# Reading an antibody interface on the UvrC GIY-YIG domain

Just past a short helix on the target sat a lysine, with the antibody's VH loops gathered around it. Lysine offers a binder several things at once: a charged tip to pair with, a hydrocarbon stem to lean against and, like any residue, a backbone that can form hydrogen bonds. This one belonged to the GIY-YIG domain of UvrABC system protein C, a DNA repair protein, from Oenococcus oeni.

Target sequence: SQPGSYQMKDKNGKIIYVGKAKNLKNRVRSYFKAEHTGKTAELVANIHDFEFIVTNSDKEAFLLENTLIKRYRPYFNI

The binder was an antibody Fv, which began as: VH: QITLKESGPTLVKPTQTLTLTCTVSGFSLTDANVHWIRQPPGKALEWLGVIEFDGDKEYNAAFMSRLTITKDNSKNQVVLTMNNMDPVDTATYYCARGRLPRNQLDYWGQGTLVTVSS VL: DIQMTQSPSSLSASVGDRVTITCKASQDIRYLLAWYQQKPGKAPKLLIYDANSRETGVPDRFSGSGYGTDFTFTISSLQPEDIATYFCQQLDDSPYTFGQGTKLEIK

The two are predicted to dock like this:
């Protein structure tokens, strides 16, 4: 269980979604386990790569997520 | 058709252990999470915990010391065990499917009322 | 834990009225909020997810809005079958807590 923030990137390396999780590996894996609809399906179709930033706590993950969303304004975070 | 159904005893004595089984149909337990939620009569919904598609679990800290959630993917069953029951634990207990990746509870069982009384 | 504060706790309205229910989160949950309808003796039913997305089969009169900490659920024209208790739930971080509920009655 590694808390932190994850950044999903398109084929050009552009950050298209930022999230956080208490278990980063499980959260990212869950995007590929089942059929999705709507914006989640559109997001999954555009994912090429992921990056993670592990944090020391859930609170830090929360703050980091907010910072990254404000900085990059990812398309799928609306 | 996706369904969930809770089964188990409806009357439990104080200090006894409650065991409830959620039987699912129409989806694989490896493709969704299953949550347990309870609702005391006339009161708000209380989130108890979740067992995830890969078997990982999270519990509400308020119940963590007496709560266990397990599952058997091949039998389509999720089991809630809650030790040391008290009359304040009287509630309708629901299992619900958490849609991946964000756990919207899109299908719920009908619920089962568990009364804790001498 | 993220606390969800729902208001009002009850309200009474006439058929055809616009009904508004609010939910406030104790911390920023972005758009990760769902709304449920619960009729007496029944399990909750998902109506709105991700703050403003209508679940399949849910009538257009139901809508949601909000981002961050303040969320609104609206029934644009109340119908008799909408009599229920409505709950919000945050889905940002476990425990995935619910609001206290709003009981909606016909005047």
């Amino acid at each position: 269980s590694q808390p932190g923030s994850y950044q999903m990137k398109d084929k050009n390396g552009k950050i298209i979604y930022v999230g956080k999780a208490k278990n980063l590996k499980n959260r990212v894996r869950s995007y590929f386990k089942a059929e999705h609809t709507g914006k989640t399906a559109e997001l999954v179709a555009n994912i090429h790569d992921f990056e993670f930033i592990v944090t020391n706590s859930d609170k830090e993950a929360f703050l980091l997520e907010n910072t990254l969303i404000k900085r990059y304004r990812p398309y799928f975070n609306i | 058709q996706i369904t969930l159904k809770e089964s188990g005893p409806t009357l439990v004595k104080p200090t006894q252990t409650l065991t409830l089984t959620c039987t699912v149909s129409g989806f694989s337990l490896t493709d969704a999470n299953v949550h347990w939620i309870r609702q005391p009569p006339g009161k708000a919904l209380e989130w108890l915990g979740v067992i995830e598609f890969d078997g990982d679990k999270e519990y509400n800290a308020a119940f963590m010391s007496r709560l266990t959630i397990t599952k058997d993917n091949s039998k389509n069953q999720v089991v809630l065990t809650m030790n040391n029951m008290d009359p304040v634990d009287t509630a309708t207990y629901y299992c619900a499917r958490g849609r991946l990746p964000r756990n919207q509870l899109d299908y719920w069982g009908q619920g089962t009322l568990v009364t804790v009384s001498s | 834990d993220i606390q969800m504060t729902q208001s009002p706790s009850s309200l009474s309205a006439s058929v055809g009225d616009r009904v508004t229910i609010t939910c406030k989160a104790s911390q920023d949950i972005r758009y990760l909020l769902a709304w449920y309808q619960q009729k007496p003796g029944k399990a909750p039913k998902l109506l709105i997810y991700d703050a403003n997305s209508r679940e399949t089969g849910v009538p257009d009169r139901f809508s949601g809005s909000g981002y961050g900490t303040d969320f609104t659920f609206t029934i644009s024209s109340l119908q008799p079958e909408d009599i229920a208790t409505y709950f919000c739930q945050q889905l940002d971080d476990s425990p995935y807590t619910f609001g206290q509920g709003t009981k909606l009655e016909i005047k």

Every structure and binding effect here, however plausible, was computed rather than measured. Each candidate was compared with the parent sequence, meaning the best design up to that point. Residues are numbered sequentially along each chain, without an antibody numbering scheme.

## CDR-H3 and CDR-L1 against the target's helices

The mutation P to L at VH position 101, in CDR-H3, was predicted to strongly disfavor binding. The proline had nestled against target S30, Y31 and T40, whereas the leucine candidate could not be placed on the target with confidence. Proline is compact and restricts its own backbone, so it may have both fitted this surface and held the loop in shape.

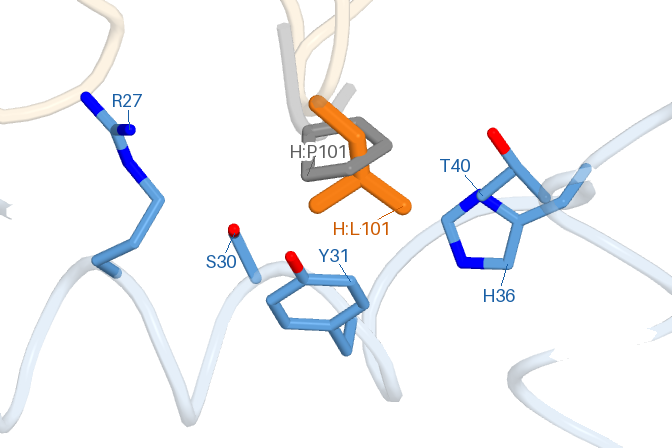
P to L at VH position 101, with the old side chain in gray, the new one in orange and target R27, S30, Y31, H36 and T40 in blue. The close-ups each come from a single predicted structure, whose polar contacts are dashed; only those that persist from model to model count as bonds in the text.

Following R to M at VL position 30, in CDR-L1, computed affinity decreased sharply from that of the parent sequence. The arginine had formed a salt bridge with target E65 and rested against target I69. With methionine, no reliable binding geometry emerged. Methionine keeps a long, flexible chain but lacks the charge and hydrogen bond donors, which suggests that arginine's tip mattered.

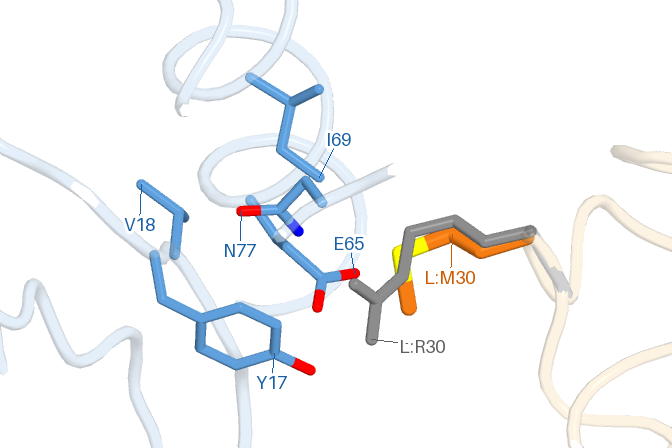
R to M at VL position 30, overlaid on the parent's pose near target Y17, E65 and I69.

When P to S was made at VH position 101, modelled affinity fell a long way. The proline's contacts with target S30, Y31 and T40 again gave way to an uncertain pose. Since a small polar residue fared badly just as a larger hydrophobic one had, excess bulk could not be the whole explanation. The ring itself probably counted, and the proline stayed.

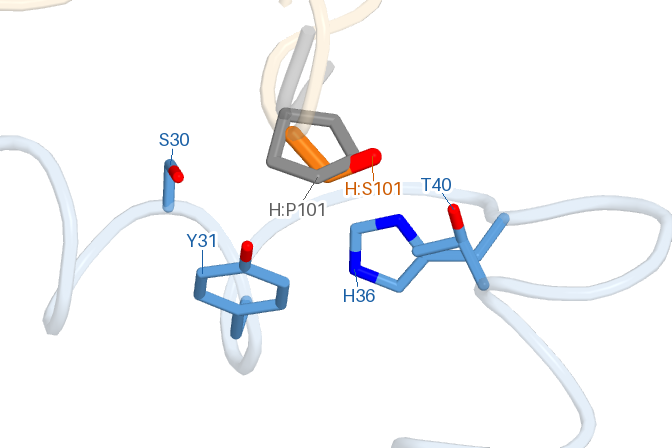
P to S at VH position 101, beside target S30, Y31, H36 and T40.

## Along the target's loops

With D to Y at VH position 31, in CDR-H1, affinity was estimated to be far lower than that of the parent sequence. The aspartate had made a salt bridge with target K33, the lysine among the VH loops. The tyrosine candidate had no dependable pose to inspect, but a large neutral ring would be a poor substitute for a short acid beside a positive charge.

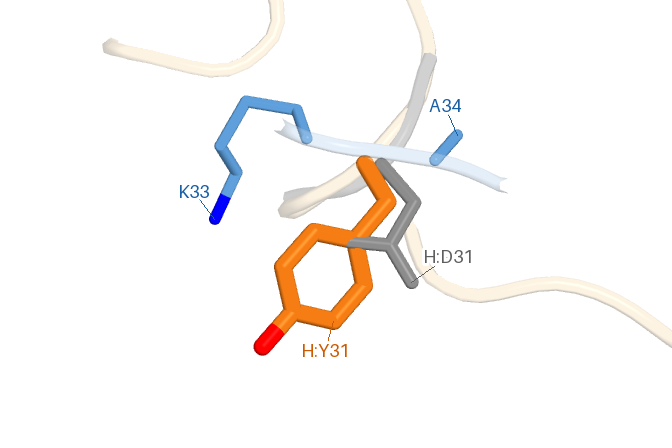
D to Y at VH position 31, superimposed on the parent's pose with target K33 and A34.

Predicted affinity went down for E to T at VH position 58, in CDR-H2. The glutamate had only grazed target K22, and the threonine candidate's placement was uncertain. Such a faint contact explains little, although an acid can attract a lysine from a distance without forming a steady salt bridge.

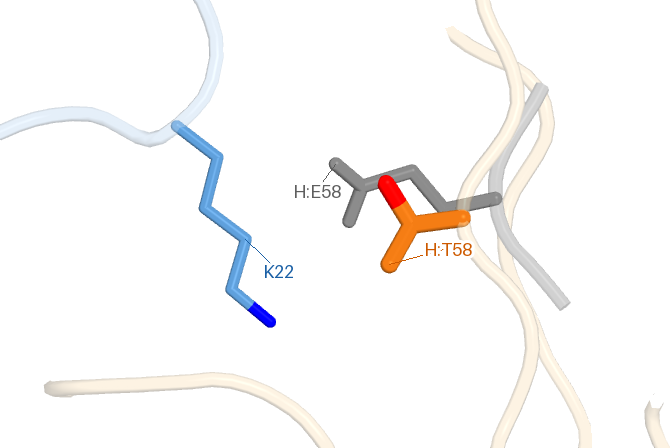
E to T at VH position 58, near target K22.

The mutation Y to Q at VL position 49, in the framework, favored binding in the prediction. The tyrosine had just brushed target T37, and the glutamine made no lasting contact with the target. Elsewhere, VL Y31 lost its packing against target N77. These contacts did not account for the gain. The candidate became the parent sequence, carrying VL Q49 forward.

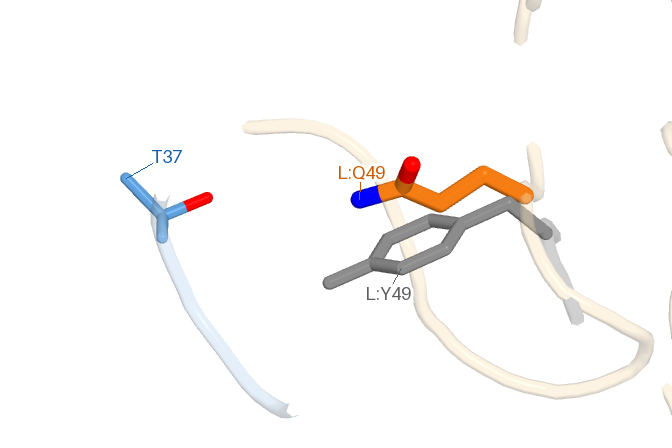
Y to Q at VL position 49, near target T37.

Against this new parent, expected affinity decreased greatly after D to S at VH position 31. In the parent's model the aspartate now only skimmed target K33 and A34, yet the serine candidate could not be positioned convincingly. Both a large and a small neutral replacement had now done poorly. A reasonable inference is that negative charge near target K33 helped even when a close salt bridge was absent.

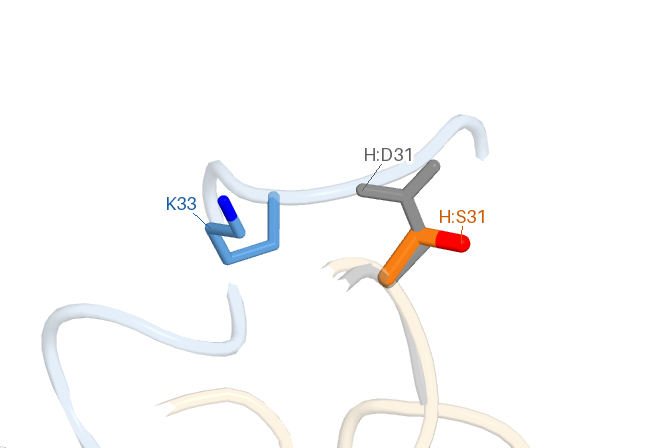
D to S at VH position 31, laid onto the parent's pose beside target K33.

## Around target N26 and R27

Where E to N was made at VH position 52, in CDR-H2, predicted affinity climbed. The glutamate had formed a hydrogen bond with target N26, and the asparagine packed against that residue instead. VH D56 also lost its hydrogen bond to target N26, while VL Y31 regained its contact with target N77.

Hydrogen bonding alone would have pointed the other way. One possibility is that a shorter, neutral side chain eased the crowding of negative charge in a loop that also held VH D54 and D56. VH N52 joined VL Q49 in the parent sequence.

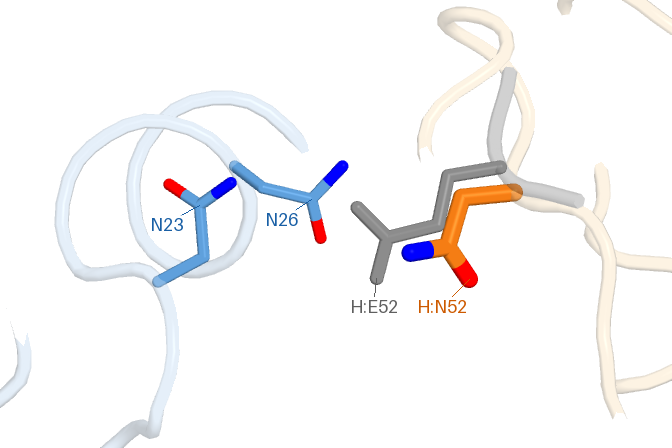
E to N at VH position 52, with target N23 and N26.

The candidate with R to Q at VH position 102, in CDR-H3, had a lower estimated affinity than the parent sequence. The arginine had sat close to target R27, one positive charge beside another. Glutamine removed that pairing and made hydrogen bonds to target R27 and Y31, so the contacts looked more comfortable and left the loss unexplained. Perhaps arginine's broad, flat tip filled the space in a way that a small amide could not.

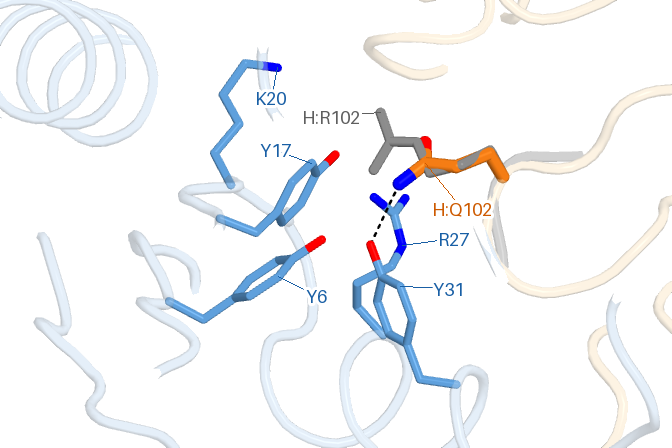
R to Q at VH position 102, among target Y6, Y17, K20, R27 and Y31.

## CDR-L2 and the flank of CDR-H3

Computed affinity went down steeply for S to R at VL position 53, in CDR-L2. The serine had made only glancing contact with target K39, and the arginine candidate gave no trustworthy pose. A long, positive side chain beside a lysine could bring repulsion, crowding or both. Even a residue that contributes little contact may have limited room for change.

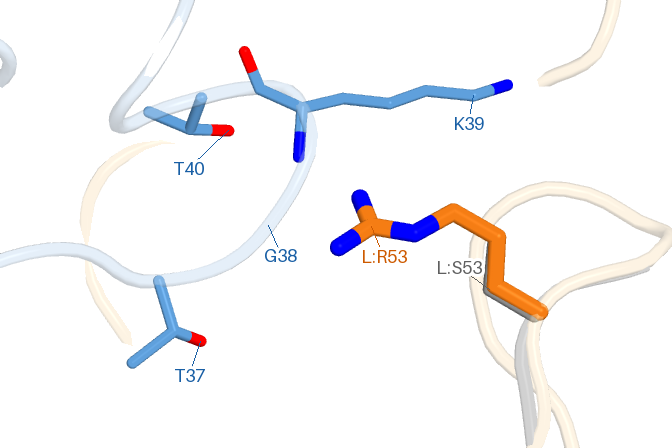
S to R at VL position 53, overlaid on the parent's pose with target T37, G38, K39 and T40.

The mutation Q to E at VH position 104, in CDR-H3, heavily disfavored modelled binding. Neither side chain kept a steady hold on the target. The differences appeared at VH R102, which no longer lay close to target R27 and gained hydrogen bonds to target Y17 and Y31. Those apparently helpful shifts did not explain the result, though they hinted that the added charge had disturbed the loop.

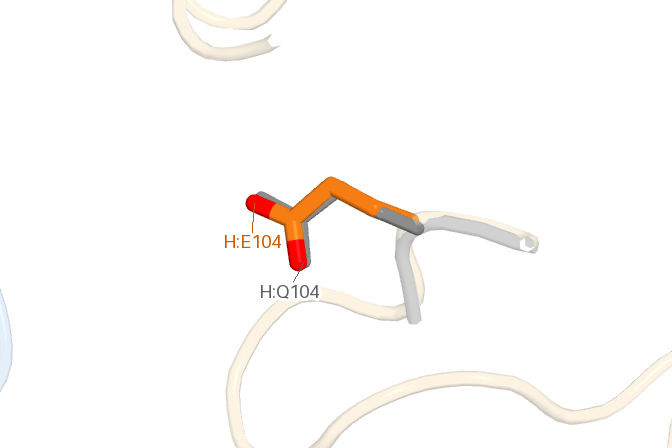
Q to E at VH position 104, with no target residue close enough to be drawn.

## Near the target's tyrosines

Following Y to W at VL position 31, in CDR-L1, predicted affinity decreased by a wide margin. The tyrosine had made a hydrogen bond to target Y17 and lain against target N77. With tryptophan, the arrangement of the complex was uncertain. Aromatic character was evidently not enough, possibly because tryptophan needs more room and has no hydroxyl.

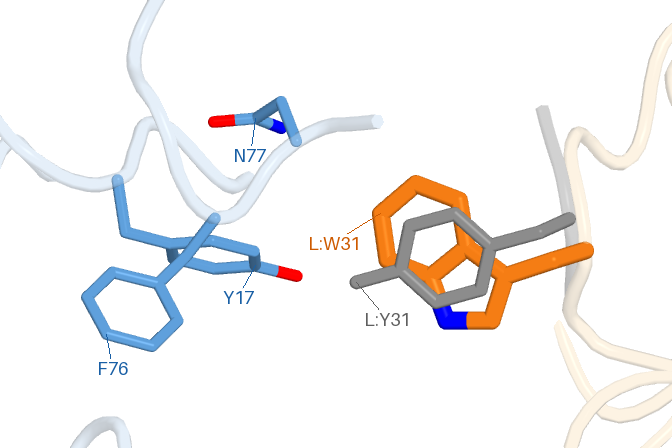
Y to W at VL position 31, beside target Y17, F76 and N77.

When R to H was made at VH position 102, computed affinity rose. In place of arginine's like-charge encounter with target R27, histidine formed hydrogen bonds to target R27 and Y31 and also packed against that arginine. Elsewhere, VL R30 gained packing against target E65.

The glutamine candidate had bonded to the same partners and lost ground, so those bonds and the relief of repulsion seemed insufficient by themselves. The likelier distinction was histidine's flat, mostly neutral ring lying against target R27. VH H102 was carried into the parent sequence.

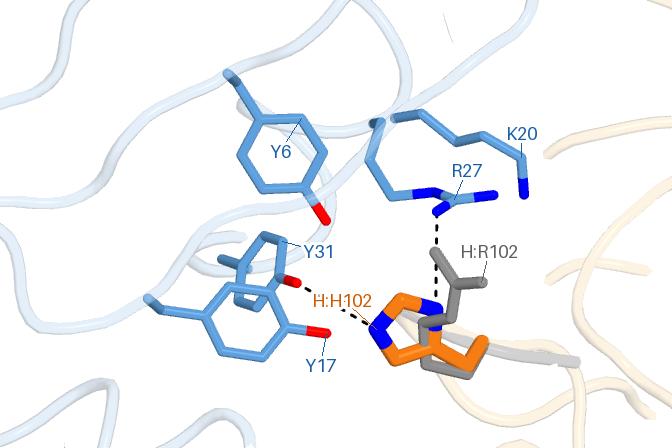
R to H at VH position 102, among target Y6, Y17, K20, R27 and Y31.

## CDR-H2 and CDR-L1 across the site

For F to Q at VH position 53, in CDR-H2, affinity was estimated to be far below that of the parent sequence. The phenylalanine had spread across target N26, R29, S30 and K33, while the glutamine candidate found no convincing pose. Although those target residues are polar, their carbon atoms can form a shelf for an aromatic ring. A flexible amide probably covered that shelf poorly.

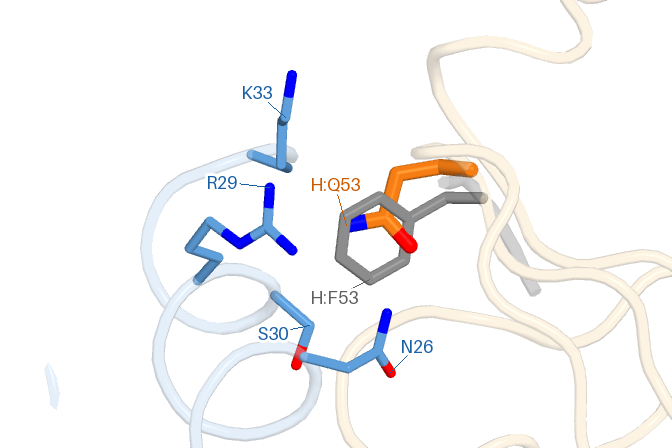
F to Q at VH position 53, with target N26, R29, S30 and K33.

Predicted affinity went down with R to D at VL position 30. In the parent sequence, the arginine had a hydrogen bond to target Y17, along with packing and a salt bridge to target E65. Aspartate lost these and put a negative charge beside that glutamate. Together with the methionine result, this pointed to a preference for a long, positive side chain. The drop was milder than methionine's, but the two candidates had different parents.

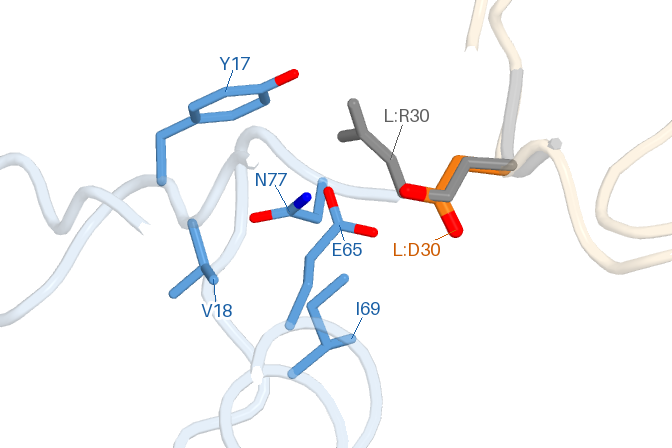
R to D at VL position 30, near target Y17, E65 and I69.

The mutation Y to S at VL position 31 was predicted to disfavor binding severely. The tyrosine had both packed against target Y17 and hydrogen bonded to it, whereas serine held no stable contact. Serine offered a hydroxyl without reach, and tryptophan had offered a ring without a hydroxyl. Tyrosine probably suited the position because it combined the two at a size that fitted, and it was retained.

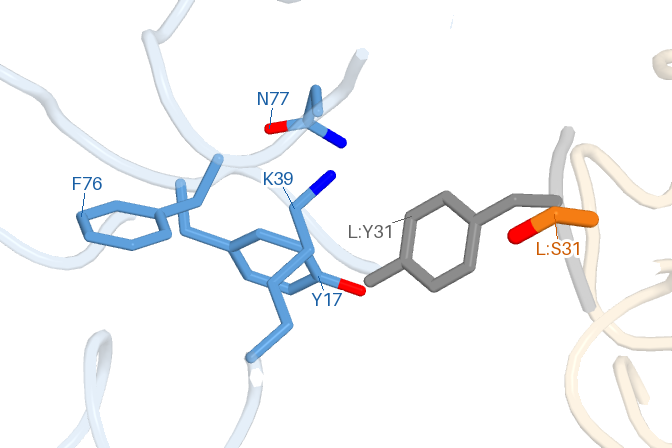
Y to S at VL position 31, with target Y17, K39, F76 and N77.

## The whole interface

The best design overall combined Y to Q at VL position 49, E to N at VH position 52 and R to H at VH position 102. Its predicted binding was far better than that of the starting design, and its interface was modelled with moderate confidence.

Final sequence: VH: QITLKESGPTLVKPTQTLTLTCTVSGFSLTDANVHWIRQPPGKALEWLGVINFDGDKEYNAAFMSRLTITKDNSKNQVVLTMNNMDPVDTATYYCARGRLPHNQLDYWGQGTLVTVSS VL: DIQMTQSPSSLSASVGDRVTITCKASQDIRYLLAWYQQKPGKAPKLLIQDANSRETGVPDRFSGSGYGTDFTFTISSLQPEDIATYFCQQLDDSPYTFGQGTKLEIK

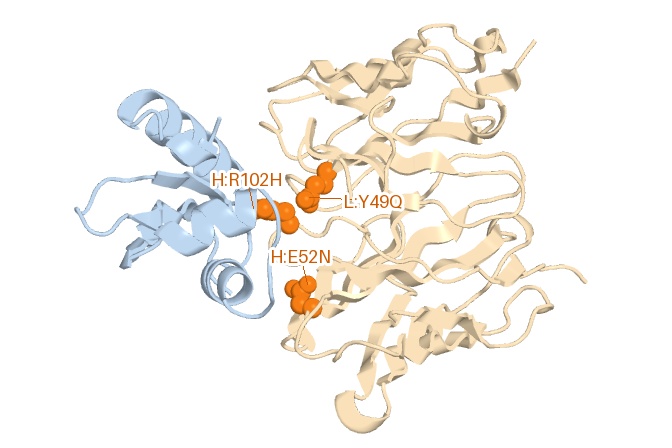
The final complex, with the target in pale blue, the binder in pale orange and the side chains that differ from the start as orange spheres.

On VH, the predictions favored an acid at position 31 near target K33, and phenylalanine at 53 across target N26, R29, S30 and K33. In CDR-H3 they favored proline at 101 against target S30 and Y31, followed by histidine at 102 to pack and hydrogen bond with target R27. Neutral asparagine was preferred to glutamate at VH 52.

On VL, they favored arginine at position 30 to pair with target E65, and tyrosine at 31 to reach target Y17. Glutamine was preferred to tyrosine at VL 49, for reasons the contacts did not reveal. The final model also paired VH D54 with target R29, VL D92 with target K20 and VL D93 with target K22, though no candidate tested those acids.

The predictions argued against removing the acids at VH 31 and 58, placing arginine at VL 53 beside target K39, or adding negative charge at VH 104 or VL 30. They also rejected every replacement tried for the rings at VH 53, VH 101 and VL 31. Overall, they favored a binder that met this target's charges with opposite ones and laid closely fitting rings against its polar surface.